# Mutating a nanobody against an antibiotic biosynthesis monooxygenase

The target is an antibiotic biosynthesis monooxygenase from Massilia: MTGTAFIITFTTRPEAASDFRAMLENLKRDLPAVAGCRGVSIFRAKDDPAVFTLVEQWDSEQAHKAHIDRLTGSGGWDAIAACLLEPPSGRYVSQL

The starting nanobody, numbered sequentially along its chain, is: QVQLQESGGGLVQAGGSLRLSCAASGSISKLLSMDWDRQAPGKQRELVATILSDGSAIYADSVKGRFTISRDNAKNTVYLQMNSLKPEDTAVYYCNARVAADPASFEQYWGQGTQVTVSS

This is the structural model for those sequences.
């Protein structure tokens, strides 16, 4: 089944990097159980402890968008955004 | 578009209090948070306090116990009550709003800033 990947890079406020890493550890455990999620890989930049990249595998863009809508409605996205220095950059990608 | 208007800054003696206000208007239906940041001369801008959509608050360690952020949802206004002010609190205080944007991002909007000066 063809799916989609979502690649997103977060840059945290320096003082929030440790708390954010803890959030990502929870996300790594919890995200694969979300409807339409196939998995997630989480990377930390070697040259900057405040920069994290996620590669998320989804059944479709619609499944990912539904997850983001639910996270926003429950306040989960608010909590993530509060840790960030700047807006994250993300995009849907296809595997070659 | 979101517009932010700060007010309430001024000159105050050490140990005194001030209350800052930030009124938000415009397209605020997807508001994630509102923050107060500050920037002292020659220093980087730093977070002071944020209030999330569920009303919970996050504070910088340097202001915990002295500052309180609150929100009046009917007026789309956030407040920063600053007590026990110190000369180190002297800065321009900026209101910042974060509004959800696709995909999994946000836009930031800043006010013009309001000066707080704490004399010893």
């Amino acid at each position: 089944m063809t799916g989609t990947a979502f690649i997103i890079t977060f840059t945290t406020r320096p003082e929030a990097a440790s708390d954010f890493r803890a959030m990502l550890e929870n996300l790594k455990r919890d995200l694969p159980a979300v409807a339409g999620c196939r998995g997630v890989s989480i990377f930390r930049a070697k040259d900057d402890p405040a920069v994290f990249t996620l590669v998320e595998q989804w059944d479709s863009e619609q499944a990912h968008k539904a997850h983001i809508d639910r996270l926003t409605g429950s306040g989960g996205w608010d909590a993530i955004a509060a840790c960030l220095l700047e807006p994250p950059s993300g995009r849907y990608v296809s595997q070659l | 578009q979101v517009q932010l208007q700060e007010s309430g800054g001024g000159l105050v003696q050490a140990g005194g209090s001030l209350r800052l206000s930030c009124a938000a208007s415009g397209s605020i239906s997807k508001l994630l948070s509102m923050d107060w940041d500050r920037q002292a001369p020659g220093k980087q801008r730093e977070l002071v306090a944020t209030i999330l959509s569920d009303g919970s608050a996050i504070y910088a360690d340097s202001v915990k116990g002295r500052f309180t952020i609150s929100r009046d949802n009917a007026k789309n206004t956030v407040y920063l009550q600053m007590n026990s002010l110190k000369p180190e609190d002297t800065a321009v205080y900026y209101c910042n709003a974060r509004v959800a944007a696709d995909p999994a991002s946000f836009e930031q909007y800043w006010g013009q800033g309001t000066q707080v000066t704490v004399s010893s």

All structures and binding changes here come from a model's predictions for each variant, and none is measured.

## Design 1: L32I, A100V, P103N

The predicted verdict on L32I, A100V and P103N is reduced binding. In CDR1, Ile32 rests against the target's Trp77 and Asp78, as leucine does. In CDR3, Val100 reaches target Thr72, whereas alanine only grazes Trp77. Asn103 keeps proline's contact with target Phe6 but loses Tyr92, and the binder's Ser105 loses its backbone hydrogen bond to Trp77. Removing proline may relax the loop, though no mutation is tested alone. The starting design remains the baseline.

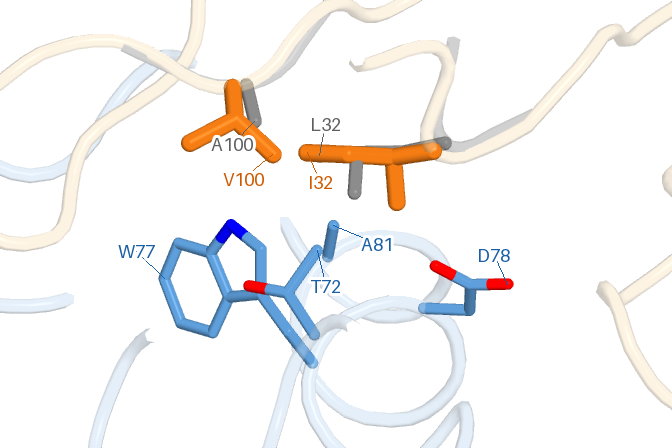
L32I and A100V near target Thr72, Trp77, Asp78 and Ala81, with old side chains gray, new ones orange and target residues blue. Dashes in these pictures mark polar contacts in a single prediction; only those that persist from model to model count as bonds in the text.

## Design 2: L52V, S53P, A104N

With L52V, S53P and A104N, the binder's predicted hold loosens greatly, and the model cannot place it reliably. In the baseline, CDR2 residues Leu52 and Ser53 meet target Asp78, while Ala104 in CDR3 lies against target Phe6 and Ile68. Proline cannot donate serine's hydrogen bonds, and asparagine brings a polar group to a nonpolar patch. Either could be costly, and all three mutations are dropped.

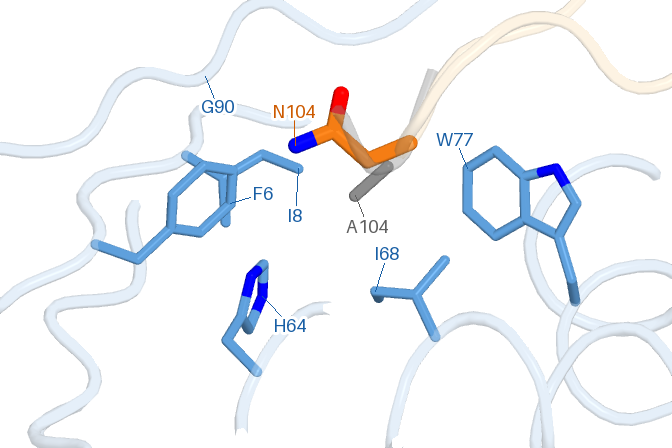
A104N with target Phe6, Ile8, His64, Ile68, Trp77 and Gly90.

## Design 3: L52E

L52E likely makes the nanobody a looser binder than the baseline. Leucine sits against the target's Asp78, but glutamate lies by Ala79 and Ala82, and the binder's Ser53 loses its backbone hydrogen bond to Asp78. An acid plausibly suits this acidic spot poorly. A new salt bridge from binder Asp102 to target Lys65 does not compensate, so Leu52 stays.

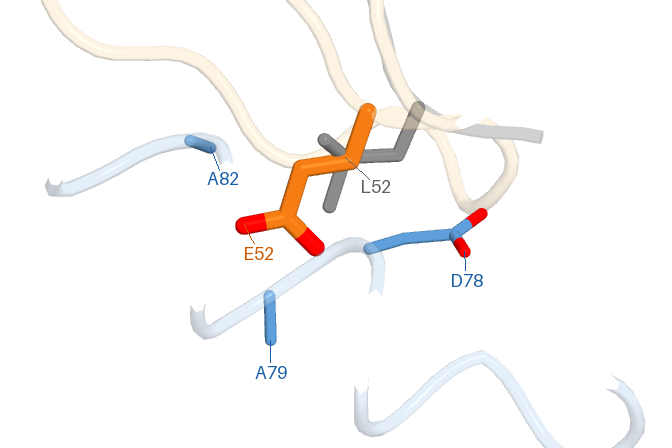
L52E beside target Asp78, Ala79 and Ala82.

## Design 4: P103Q, A104Y, S105M

If P103Q, A104Y and S105M are built into CDR3, the target is expected to find a looser partner. Gln103 leaves target Phe6 and Tyr92. Tyr104 trades target Ile68 for Ile8 and Gly90, hydrogen bonding to the latter's backbone. Met105 touches target Pro87 but gives up serine's hydrogen bonds to Trp77 and Pro88.

Elsewhere, binder Glu46 approaches the like-charged target Glu15, and the backbone bond from binder Ser53 to Asp78 disappears. The bulkier loop may shift the whole nanobody. The baseline stands.

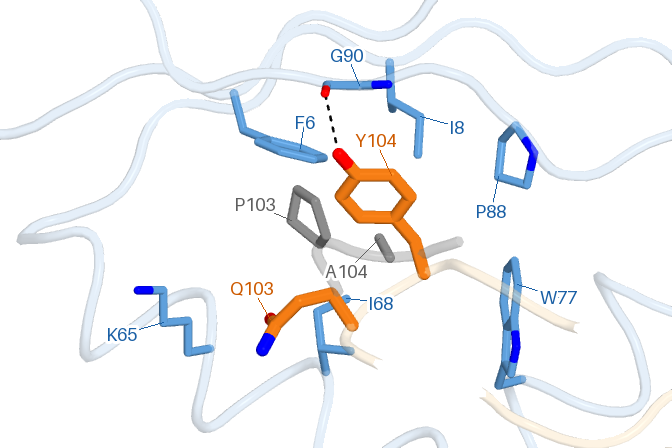
A104Y and P103Q among target Phe6, Ile8, Lys65, Ile68, Trp77, Pro88 and Gly90.

## Design 5: S53R

Once S53R is made, the modelled interaction is strengthened. Serine in this CDR2 position hydrogen bonds to Asp78 on a target helix. Arginine forms a salt bridge there instead and also reaches the backbone of target Thr72. The mutation acts alone, and a long, positive side chain meeting an acid is the likely explanation. This design becomes the baseline.

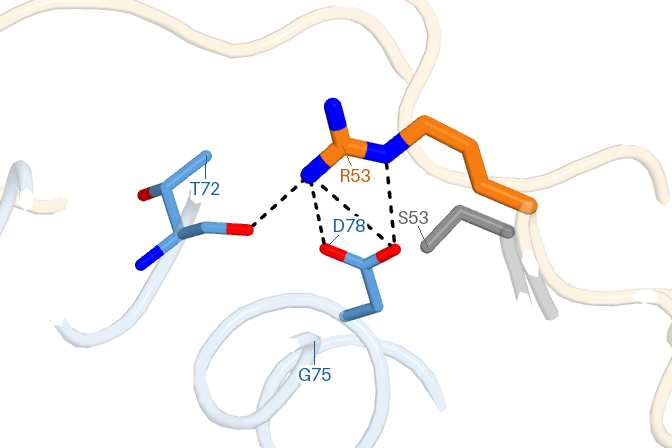
S53R with target Thr72, Gly75 and Asp78.

## Design 6: S33L, R98K, A104L

With S33L, R98K and A104L in place, the binder is predicted to bind better. In CDR1, Ser33 has no lasting contact, whereas leucine covers the target's Ala81 and Ala82. In CDR3, Lys98 keeps arginine's hydrogen bonds to the backbone of target Ala81 and Leu84 and adds packing on Ala81, though it remains near the positive Arg13. Leu104 reaches beyond alanine to lie among target Ile8, Ile68 and Trp77.

The binder's framework gains a salt bridge from Asp37 to Arg13 and a backbone hydrogen bond from Leu47 to Glu15, and its Phe106 now meets Trp77. Binder Arg53 lets go of Thr72, and Ser105 loses its bond to Trp77 and its packing on Pro88. Better burial of nonpolar surface probably helps, but the credit cannot be divided. All three mutations enter the baseline.

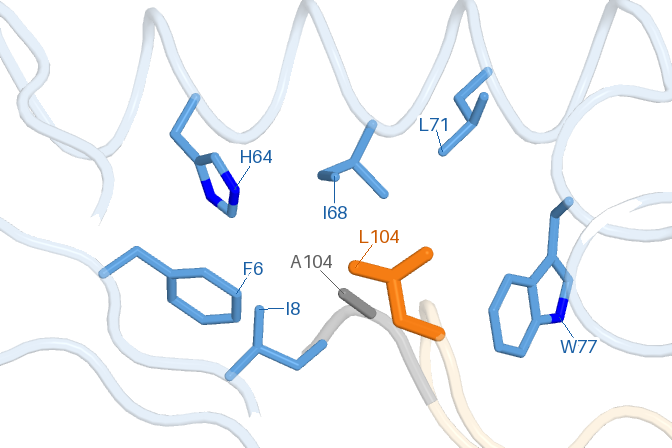
A104L among target Phe6, Ile8, His64, Ile68, Leu71 and Trp77.

## Design 7: D35S, N96S, F106M

For D35S, N96S and F106M, the computed verdict is sharply reduced binding. Ser35 in CDR1 gives up aspartate's salt bridge to target Arg13, and the framework links from Asp37 and Leu47 to Arg13 and Glu15 also break. Phe106 spans target Trp77, Ala81, Leu84, Glu86, Pro87 and Pro88, but methionine retains only Leu84 and Pro87. Binder position 96 makes no stable contact either way. Losing both charge pairing and a broad aromatic face probably explains the drop, and nothing is kept.

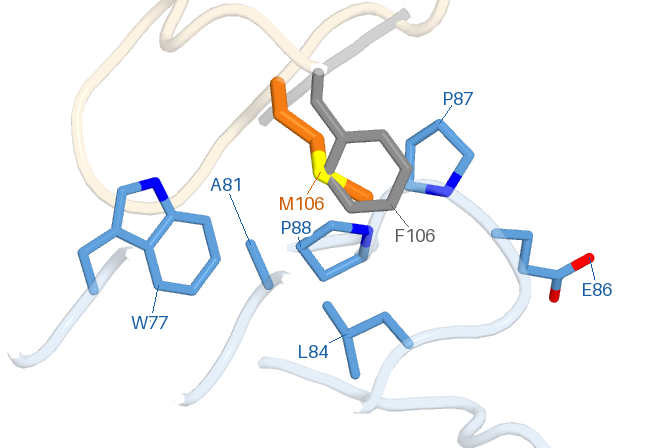
F106M with target Trp77, Ala81, Leu84, Glu86, Pro87 and Pro88.

## Design 8: L32R, L33Y, N96Y

With L32R, L33Y and N96Y, the predicted grip loosens severely, leaving no dependable arrangement of the complex. The baseline's CDR1 leucines lie along the target helix from Trp77 to Ala82, where larger, more polar side chains may not fit. Binder Asn96 has no stable contact to lose, although tyrosine could crowd its neighbours. The baseline is retained.

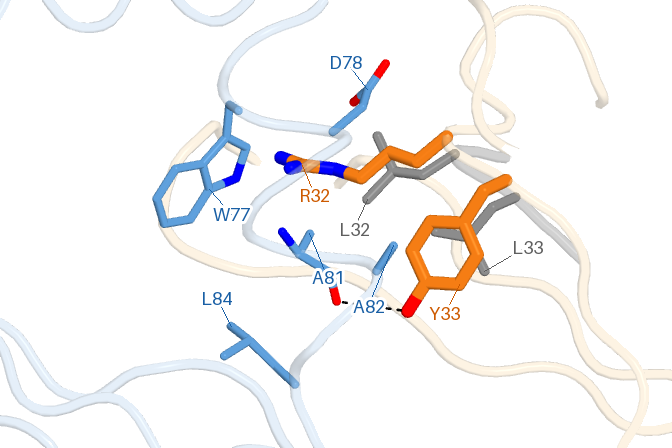
L33Y and L32R near target Trp77, Asp78, Ala81, Ala82 and Leu84.

## Design 9: F106P

F106P is predicted to make a far looser binder, with no reliable docking position. Phenylalanine in this CDR3 position bridges the target's Trp77 helix and the loop from Leu84 to Pro88. Proline offers much less surface and restricts the backbone, and either effect could matter. This lone mutation shows how heavily the modelled interface depends on Phe106, which stays.

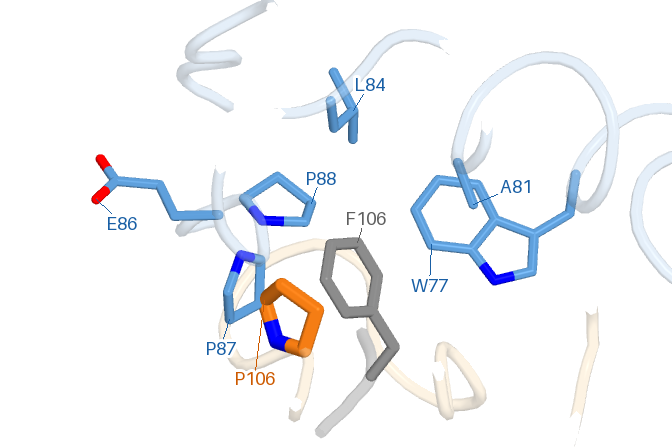
F106P laid onto the earlier design's pose, with target Trp77, Ala81, Leu84, Glu86, Pro87 and Pro88.

## Design 10: L32I, I58R, S105R

If L32I, I58R and S105R are introduced, the target is expected to find an essentially unchanged partner. Ile32 keeps target Asp78 and exchanges Trp77 for Ala81, while binder Leu33 and Lys98 lose their packing on Ala81. Arg58 in CDR2, like isoleucine, only skims the surface around target Ala82. Arg105 turns serine's glancing contacts into a hydrogen bond with the backbone of target Pro88. Small gains and losses may cancel, and the baseline is unchanged.

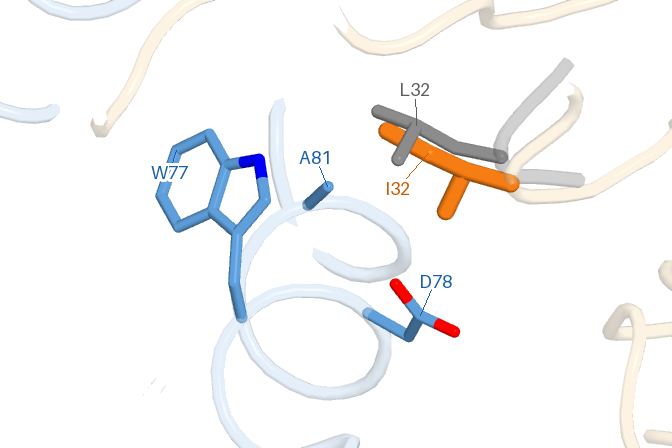
L32I beside target Trp77, Asp78 and Ala81.

## Design 11: L33W, L52R, K98S

Once L33W, L52R and K98S are made, the predicted interaction is badly undermined, and no trustworthy complex emerges. Tryptophan may be too large where Leu33 meets target Ala81 and Ala82. Serine is probably too short for Lys98's bonds to the target backbone. Leu52 only brushes the helix in this baseline, so arginine's effect is hard to judge. None is carried forward.

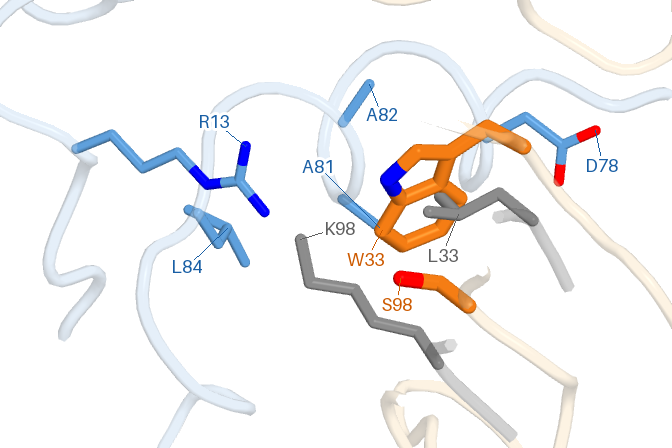
L33W and K98S with target Arg13, Asp78, Ala81, Ala82 and Leu84.

## Design 12: D35Y, L52H, L104V

With D35Y, L52H and L104V in place, the binder is expected to bind much worse, and its position becomes uncertain. Tyrosine removes the charge that pairs with target Arg13. Valine shortens the side chain reaching target Ile8, Ile68 and Trp77, while histidine alters a marginal CDR2 contact. The first two changes look more damaging, but neither is isolated. The baseline holds.

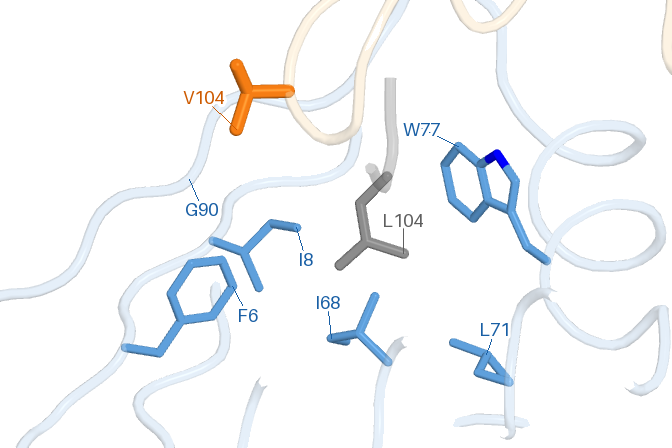
L104V laid onto the earlier design's pose, with target Phe6, Ile8, Ile68, Leu71, Trp77 and Gly90.

## Design 13: L32G, D35K, Q108K

The modelled verdict on L32G, D35K and Q108K is greatly reduced binding, without a credible bound structure. Glycine removes the side chain covering target Trp77 and Asp78. Lys35 puts a positive charge where aspartate pairs with target Arg13, probably turning attraction into repulsion. Lys108 replaces the CDR3 glutamine that hydrogen bonds to the backbone of target Leu85. All are discarded.

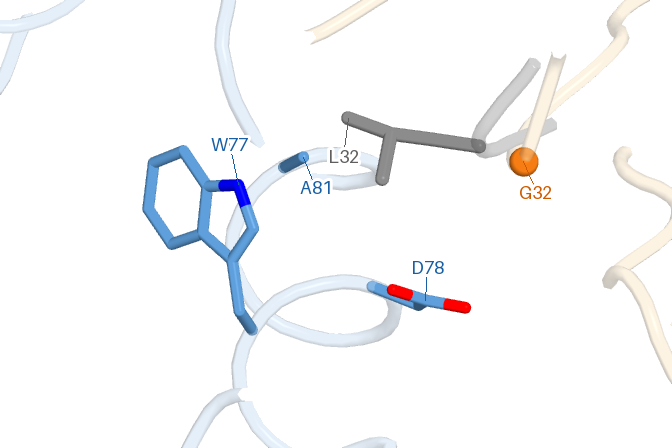
L32G laid onto the earlier design's pose, with target Trp77, Asp78 and Ala81.

## Design 14: R53Y, L104F, F106L

With R53Y, L104F and F106L, the computed hold weakens greatly, and the model finds no convincing placement. Tyrosine cannot reproduce arginine's salt bridge to target Asp78. Swapping the CDR3 leucine and phenylalanine preserves nonpolar character but may crowd the pocket by target Ile68 while leaving the Leu84 loop less covered. The baseline remains.

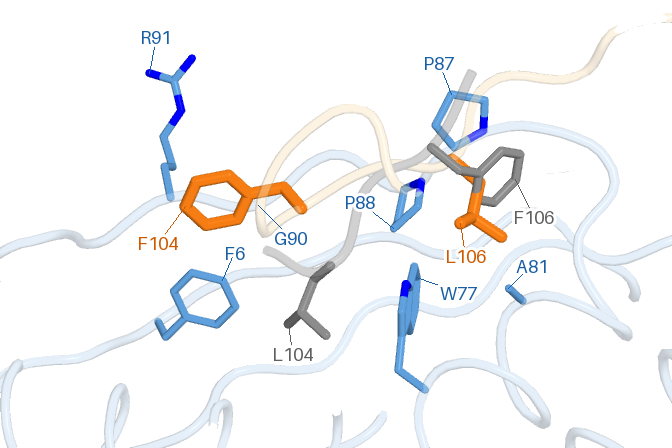
L104F and F106L laid onto the earlier design's pose, with target Phe6, Trp77, Ala81, Pro87, Pro88, Gly90 and Arg91.

## Design 15: L33F, L104V, S105P

L33F, L104V and S105P are predicted to make a much looser binder. Phe33 trades target Ala82 for Asp78. Val104 leaves target Ile8, Ile68 and Trp77 for Pro88, Ser89 and Gly90, while Pro105 settles against Trp77. The binder also loses the contact of Leu32 with Trp77 and the salt bridge from Asp35 to Arg13. Its Arg53 regains Thr72, but the loop appears to have slipped from its pocket. These mutations are dropped.

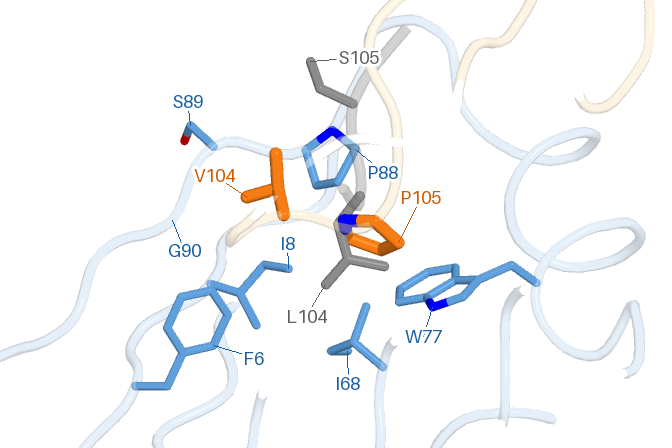
L104V and S105P with target Phe6, Ile8, Ile68, Trp77, Pro88, Ser89 and Gly90.

## Design 16: M34V, A57T, D102G

If M34V, A57T and D102G are engineered in, the target is expected to find a tighter partner. These positions lie in CDR1, CDR2 and CDR3, respectively, and none touches the target consistently before or after. Contacts do not explain the gain, although an effect on loop shape is possible. All three are kept.

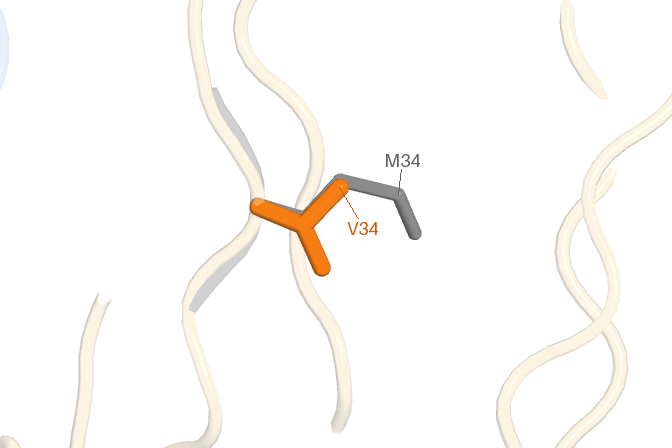
M34V, with no target residue close enough to be drawn.

## What the predictions favor

Design 16 is the best overall, with a confidently modelled interface and far better predicted binding than the start. It carries S33L, M34V, S53R, A57T, R98K, D102G and A104L.

Its sequence is: QVQLQESGGGLVQAGGSLRLSCAASGSISKLLLVDWDRQAPGKQRELVATILRDGSTIYADSVKGRFTISRDNAKNTVYLQMNSLKPEDTAVYYCNAKVAAGPLSFEQYWGQGTQVTVSS

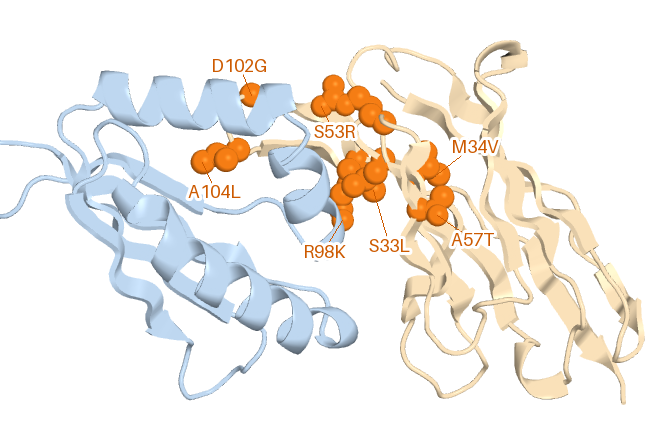
The final complex, with the target pale blue, the binder pale orange and side chains that differ from the start as orange spheres.

The predictions favor a nonpolar core. The binder's Phe106 spreads an aromatic ring across the target's helix and adjoining loop, and Leu104 fits among target Phe6, Ile8, Ile68 and Trp77. Leucines at binder positions 32 and 33 cover the helix, with isoleucine apparently tolerated at 32.

Around that core, they favor complementary charge: binder Arg53 against target Asp78, and binder Asp35 and Asp37 against target Arg13. The binder's Lys98 and Gln108 supply hydrogen bonds to the target backbone at Ala81, Leu84 and Leu85.

On the binder, single mutations argue against glutamate at 52 and proline at 106. Combined mutations suggest, less firmly, avoiding aromatic residues at 33, loss of the acid at 35, loss of the positive charge at 53, and replacement of Leu104 or Phe106 with nonpolar side chains of a different shape.